# Side-chain substitutions in a minibinder against toxin YoeB

The target is the bacterial toxin YoeB: MQISFTPEAWEDYLYWQKFDKKMLRRINELIKDAMHEPFSGKGKPEPLKFELQGYWSRRLDQEHRLVYKVLDDSLMIIAARFHYNRLNSKN

The starting design is a 64-residue minibinder: MIKEFKAIAILTNLKTGEQLKIFVHVEHWGSTPEIVKTGPHLLVEDFAKDPENTRIDVDVRQTN

All structures and outcomes described here are computed predictions, and none has been checked by experiment.

## The binder's helix and second strand

Round 1 changes Glu34 to Leu in the binder's helix and is predicted to diminish binding relative to the parent, the best design so far, which here is the starting sequence. Glu34 has no consistent contact with the target, yet the leucine variant cannot be placed reliably on YoeB. The contacts do not explain the loss, and Glu34 stays.

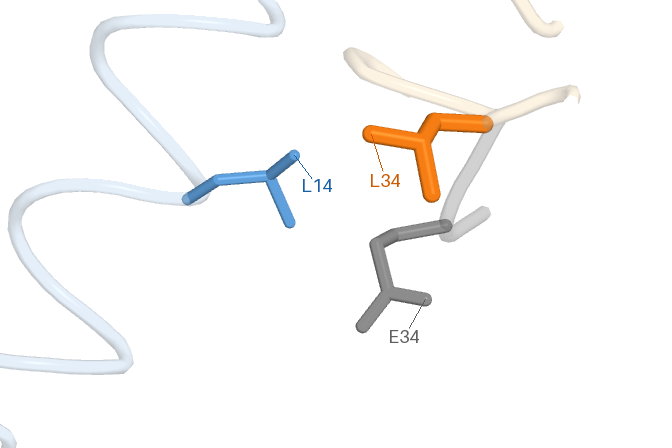
Glu34 to Leu near target Leu14, laid onto the parent's pose, with the old side chain gray, the new one orange and the target residue blue. The close-ups each come from a single predicted structure, whose polar contacts are dashed; the text counts only contacts that most of the models share.

In round 2, Phe23 to Tyr on the binder's second strand leaves predicted binding about the same. Either ring lies against target Gln2 and Ser4, while the backbone hydrogen-bonds to that of target Ile3 and Phe5, as neighboring strands do in a sheet. The added hydroxyl finds no new partner, and binder Phe47 loses touch with target Met35. The parent is retained.

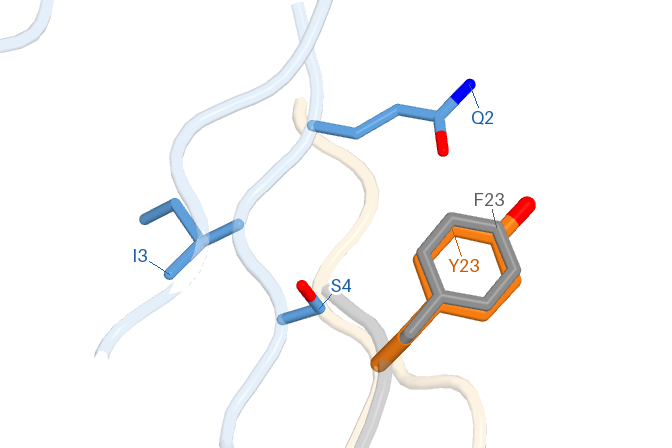
Phe23 to Tyr beside target Gln2, Ile3 and Ser4.

Round 3, Leu43 to Ala in the helix, is predicted to diminish binding. Leu43 only grazes target Tyr13, but trimming it to a methyl group leaves the binding mode uncertain. The leucine may matter more than that small contact suggests, perhaps by supporting the helix, and it is kept.

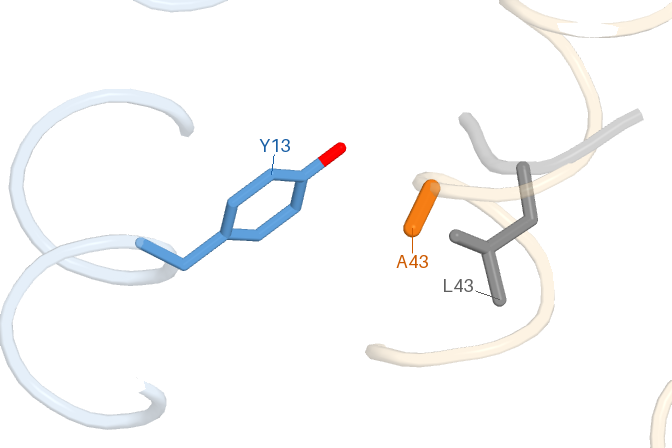
Leu43 to Ala near target Tyr13.

## Facing the target's helix at Asn28 and Lys32

Round 4 pairs Asp46 to Phe with Phe47 to Asp, a swap of helix neighbors that is predicted to diminish binding. In the parent, Asp46 rests against target Asn28, hydrogen-bonds to it and has a backbone hydrogen bond with target Lys32. Phe47 nestles among target Ile3, Asn28, Ile31, Lys32 and Met35. The variant yields no trustworthy complex and is dropped. Putting a charge into a largely nonpolar patch is a plausible cause, though the two effects cannot be separated.

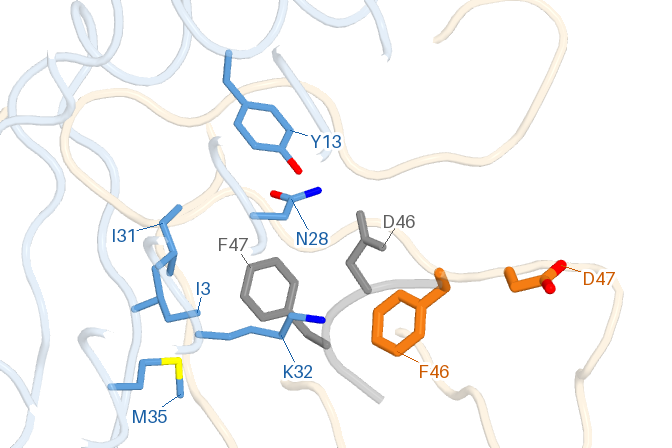
Asp46 to Phe and Phe47 to Asp, laid onto the parent's pose, with target Ile3, Tyr13, Asn28, Ile31, Lys32 and Met35.

Predicted binding also diminishes with Asp46 to Leu in round 5. Leucine is roughly aspartate's shape but cannot form a side-chain hydrogen bond to target Asn28, and the variant has no dependable placement. This suggests that a purely nonpolar side chain suits the site poorly. The parent stands.

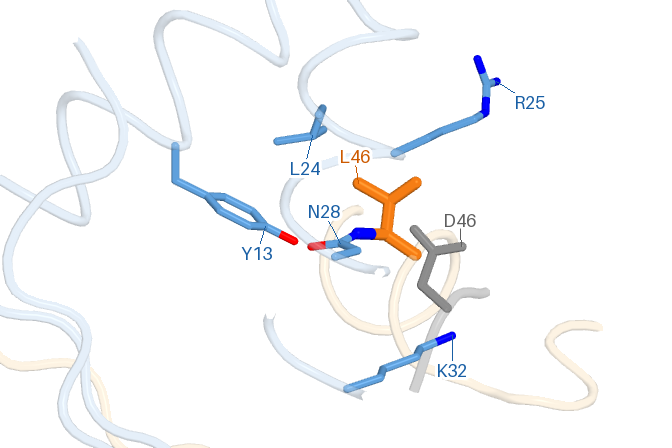
Asp46 to Leu with target Arg25, Asn28 and Lys32.

Round 6 makes Phe47 to Asn alone and is predicted to diminish binding. The ring's broad contact, including target Ile3, Ile31 and Met35, gives way to an unresolved binding mode. A small polar amide probably cannot cover those hydrophobic side chains, so Phe47 remains.

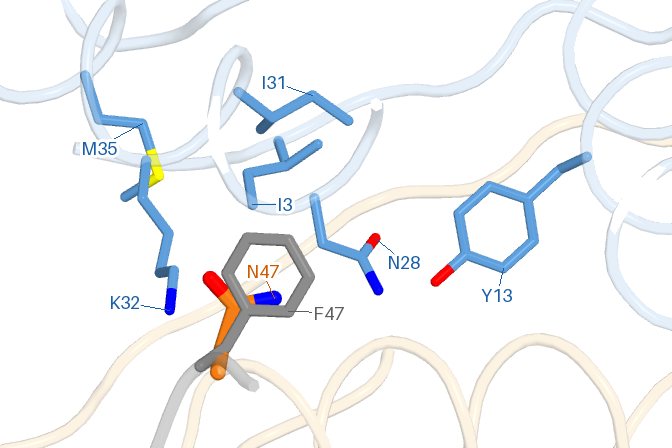
Phe47 to Asn, laid onto the parent's pose, among target Ile3, Asn28, Ile31, Lys32 and Met35.

## Around target Phe5, Trp10 and Gln17

Val24 to Ser, on the second strand, is predicted to diminish binding in round 7. Valine sits against the rings of target Phe5 and Trp10, whereas the serine variant finds no convincing fit and is set aside. Serine offers less nonpolar surface and favors strands less than valine does, and either could contribute.

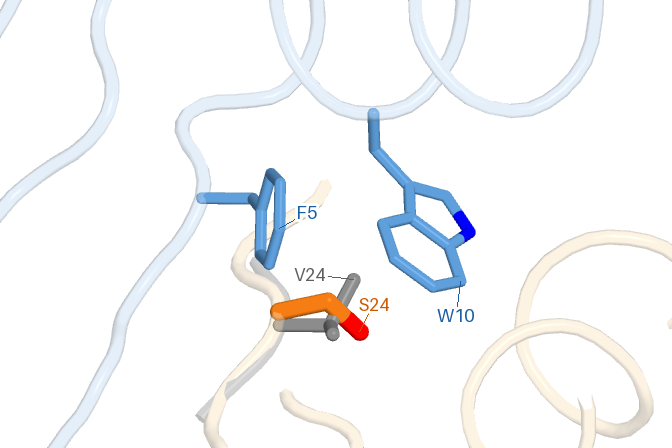
Val24 to Ser beside target Phe5 and Trp10.

Round 8 combines Glu27 to Ala in the strand with Leu42 to Pro in the helix, and modelled binding diminishes. In the parent, Glu27 touches target Pro7 and Leu42 touches target Gln17; the variant's arrangement is uncertain. Proline can disrupt a helix because it lacks a backbone amide hydrogen, but the alanine may also carry a cost. Neither is adopted.

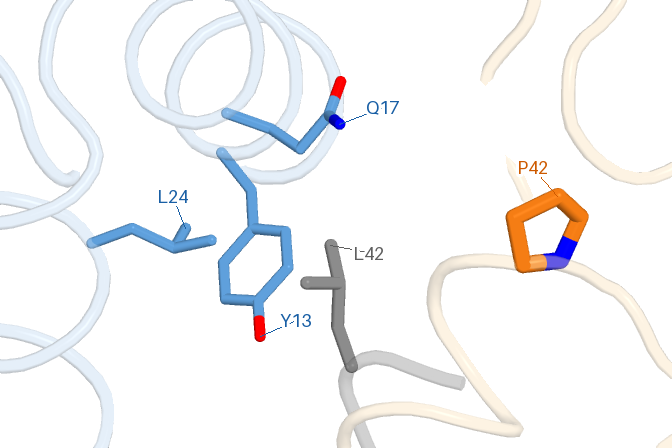
Leu42 to Pro, laid onto the parent's pose, near target Tyr13, Gln17 and Leu24.

With Glu34 to Met, round 9 is predicted to diminish binding. Methionine is flexible and similar in length to glutamate, but uncharged. No reliable complex emerges, although there is no steady target contact to lose, so any effect is presumably indirect. The parent is unchanged.

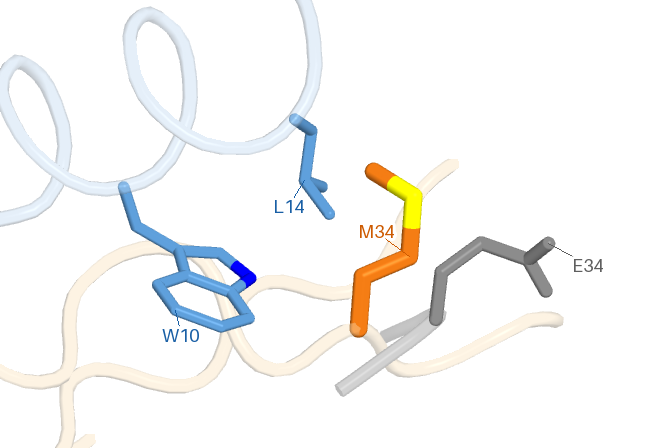
Glu34 to Met, laid onto the parent's pose, near target Trp10 and Leu14.

## Along the binder's helix

Round 10 reverses a charge with Asp46 to Lys and is predicted to diminish binding. Aspartate's contacts with target Asn28 and Lys32 are replaced by no clear binding mode, and the variant is discarded. Target Arg25 and Lys32 are nearby, making repulsion between positive charges a reasonable inference.

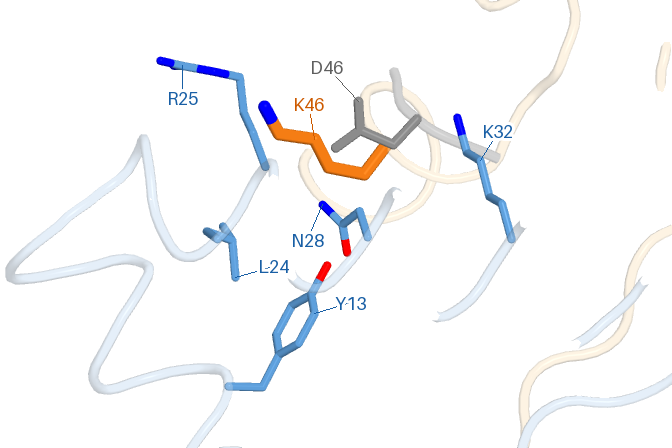
Asp46 to Lys with target Arg25, Asn28 and Lys32.

Asp46 to Tyr, in round 11, has little effect on predicted binding. Tyrosine gives up the hydrogen bond to target Asn28 but still touches it, reaches target Arg25 and preserves the backbone bond with target Lys32. Elsewhere, binder Val24 loses target Phe5 and binder Phe47 loses target Met35. The added contact may offset these losses, and the Asn28 hydrogen bond appears dispensable. The parent keeps Asp46.

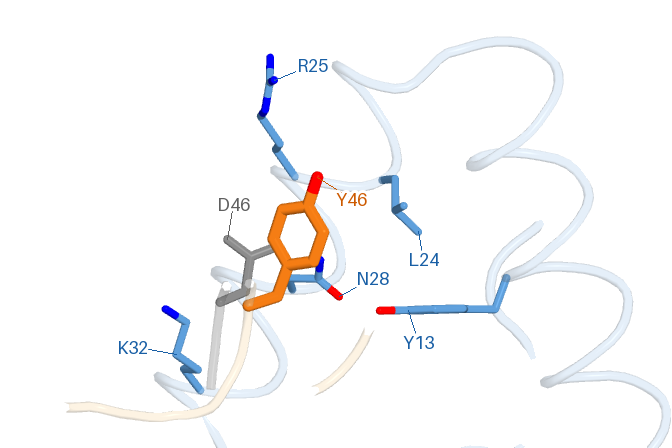
Asp46 to Tyr with target Arg25, Asn28 and Lys32.

Round 12 tries Glu34 to Asn, which is predicted to diminish binding. Again a position without steady contacts gives a variant that cannot be placed with confidence, so glutamate stays. Since polar asparagine loses as leucine and methionine do, the negative charge may be what matters, though no contact shows why.

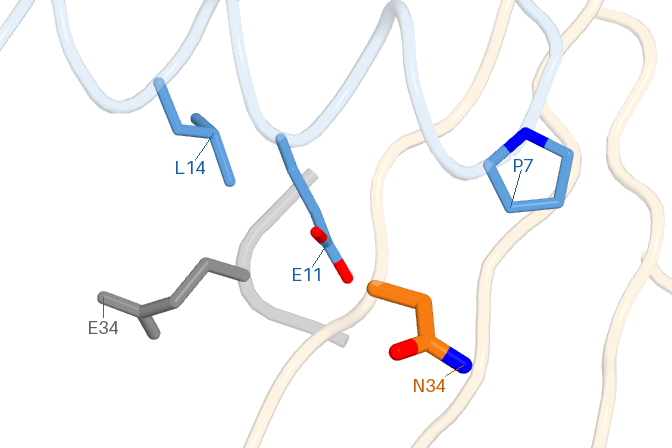
Glu34 to Asn, laid onto the parent's pose, near target Pro7, Glu11 and Leu14.

Together, Ile22 to Phe in the strand and Leu42 to Ile in the helix are predicted to diminish binding in round 13. The parent's Ile22 lies against target Ile3 and Phe5, and its Leu42 against target Gln17, while the variant has no well-defined placement. The larger ring might crowd the strand, or isoleucine's branching near the backbone might suit the helix less well. Neither is tested alone, and both are dropped.

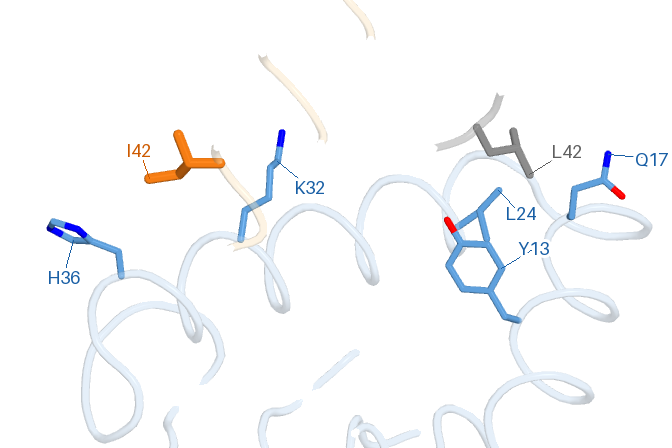
Leu42 to Ile, laid onto the parent's pose, with target residues including Tyr13, Gln17 and Leu24.

## The target's N-terminal strand and neighboring helix

Round 14 changes Phe23 to Glu and is predicted to boost binding greatly. The binder shifts: residue 23 still touches target Gln2, but its backbone now pairs with target Met1 and Ile3 instead of Ile3 and Phe5. Binder His25 gains a backbone bond to target Ile3 and a contact with target Ser4, and binder Glu27 pairs with target Phe5. In exchange, binder Leu20 leaves target Met35, and binder Lys21 and Ile22 lose their links to target Ile3.

The strand has in effect slid by two residues, which keeps its alternating side chains on the same faces of the sheet. Because both phenylalanine and tyrosine give the old alignment, removing the aromatic ring may be what favors the new one. This variant becomes the parent.

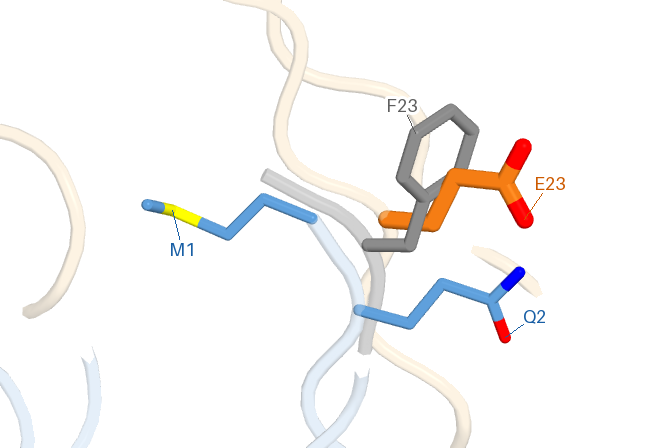
Phe23 to Glu beside target Met1 and Gln2, with the old binder laid onto the new pose.

For Asp46 to Glu in round 15, the prediction is a large boost in binding. In the shifted parent, Asp46 touches target Asn28 and has a backbone bond with target Lys32. Glutamate keeps both and also lies against Lys32, so its extra methylene plausibly gives the acid better reach toward that positive side chain. Elsewhere, binder Ile2 meets target Pro7, while target Trp10 gains a hydrogen bond from binder Ser31 and a contact with binder Val36. Binder Leu42 loses its links to target Gln17 and Asn28. Glu46 is carried forward alongside Glu23.

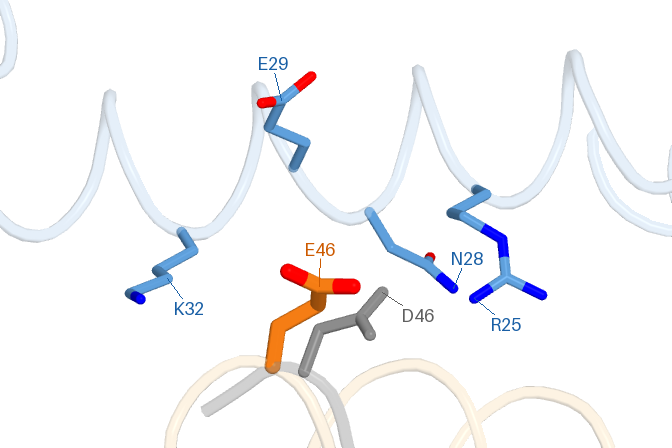
Asp46 to Glu with target Arg25, Asn28, Glu29 and Lys32.

Round 16, Leu43 to Gln, is predicted to diminish binding sharply. Leu43, peripheral in the starting design, now sits among target Ile3, Phe5, Asn28 and Ile31. With glutamine the binder moves, and residue 43 touches target Gln17 instead. Binder Leu20 picks up target Met1, Ile3 and Met35, but binder Ile2 loses target Pro7, and binder Ile22 and Glu23 lose target Met1. Burying an amide in this mostly nonpolar patch is probably costly, and together with the alanine result this points to a need for hydrophobic bulk. Leu43 is kept.

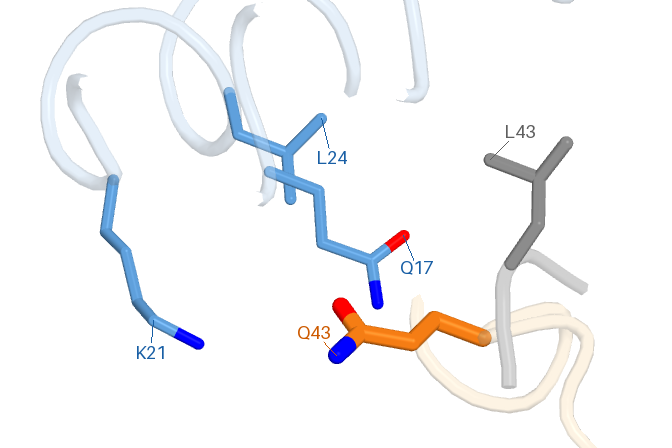
Leu43 to Gln near target Gln17, Lys21 and Leu24, with the old binder laid onto the new pose.

Round 17 combines Lys21 to Glu with Glu23 to Ile on the binder's strand, and the pair is predicted to boost binding. Residue 21 only brushes target Met1, before and after. Ile23 preserves the backbone pairing with target Met1 and Ile3 but no longer rests against target Gln2, which gains a hydrogen bond from binder His25. The shifted alignment therefore does not appear to need an acid at position 23. Isoleucine's preference for strands or the charge reversal at position 21 could help, but neither can be credited alone. Both are carried forward.

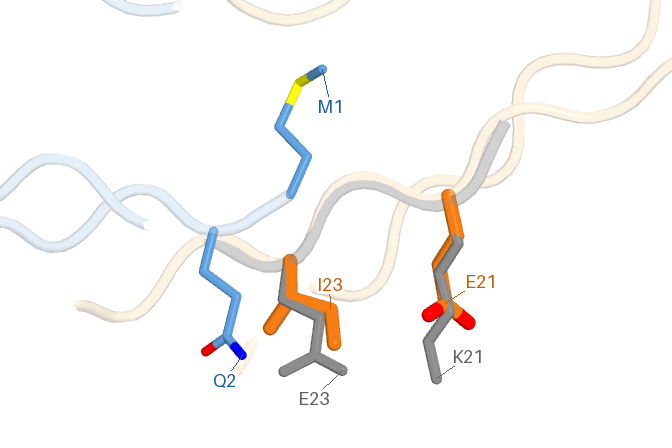
Lys21 to Glu and Glu23 to Ile beside target Met1 and Gln2.

## The whole interface

The best design overall carries Lys21 to Glu, Phe23 to Ile and Asp46 to Glu relative to the start. Its interface is modelled with confidence, and it is predicted to bind far better than the starting design.

Its sequence is: MIKEFKAIAILTNLKTGEQLEIIVHVEHWGSTPEIVKTGPHLLVEEFAKDPENTRIDVDVRQTN

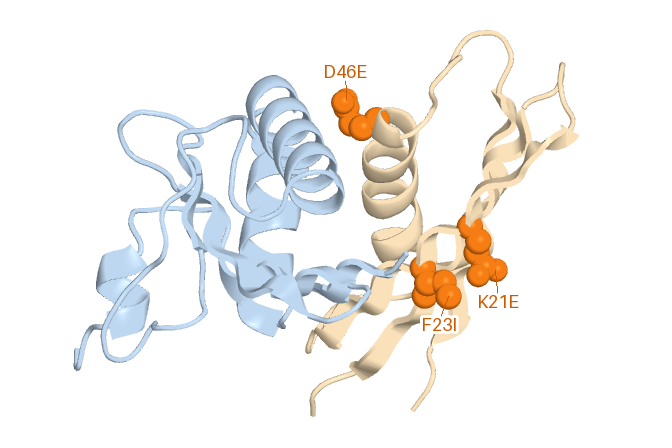
The whole final complex, with the target pale blue, the binder pale orange and the side chains that differ from the start as orange spheres.

The predictions favor a binder strand whose positions 23, 25 and 27 pair, backbone to backbone, with target Met1, Ile3 and Phe5. A nonaromatic residue at binder position 23 accompanies that alignment, and nonpolar Val24 covers target Phe5. From the binder's helix, they favor the large hydrophobic side chains of Leu43 and Phe47 over the patch formed by target Ile3, Phe5, Ile31 and Met35, with glutamate at position 46 beside target Asn28 and Lys32.

They disfavor small or polar replacements at binder positions 24, 43 and 47, and leucine or lysine at 46. They also favor leaving binder Glu34 in place, even though its contacts give no reason why.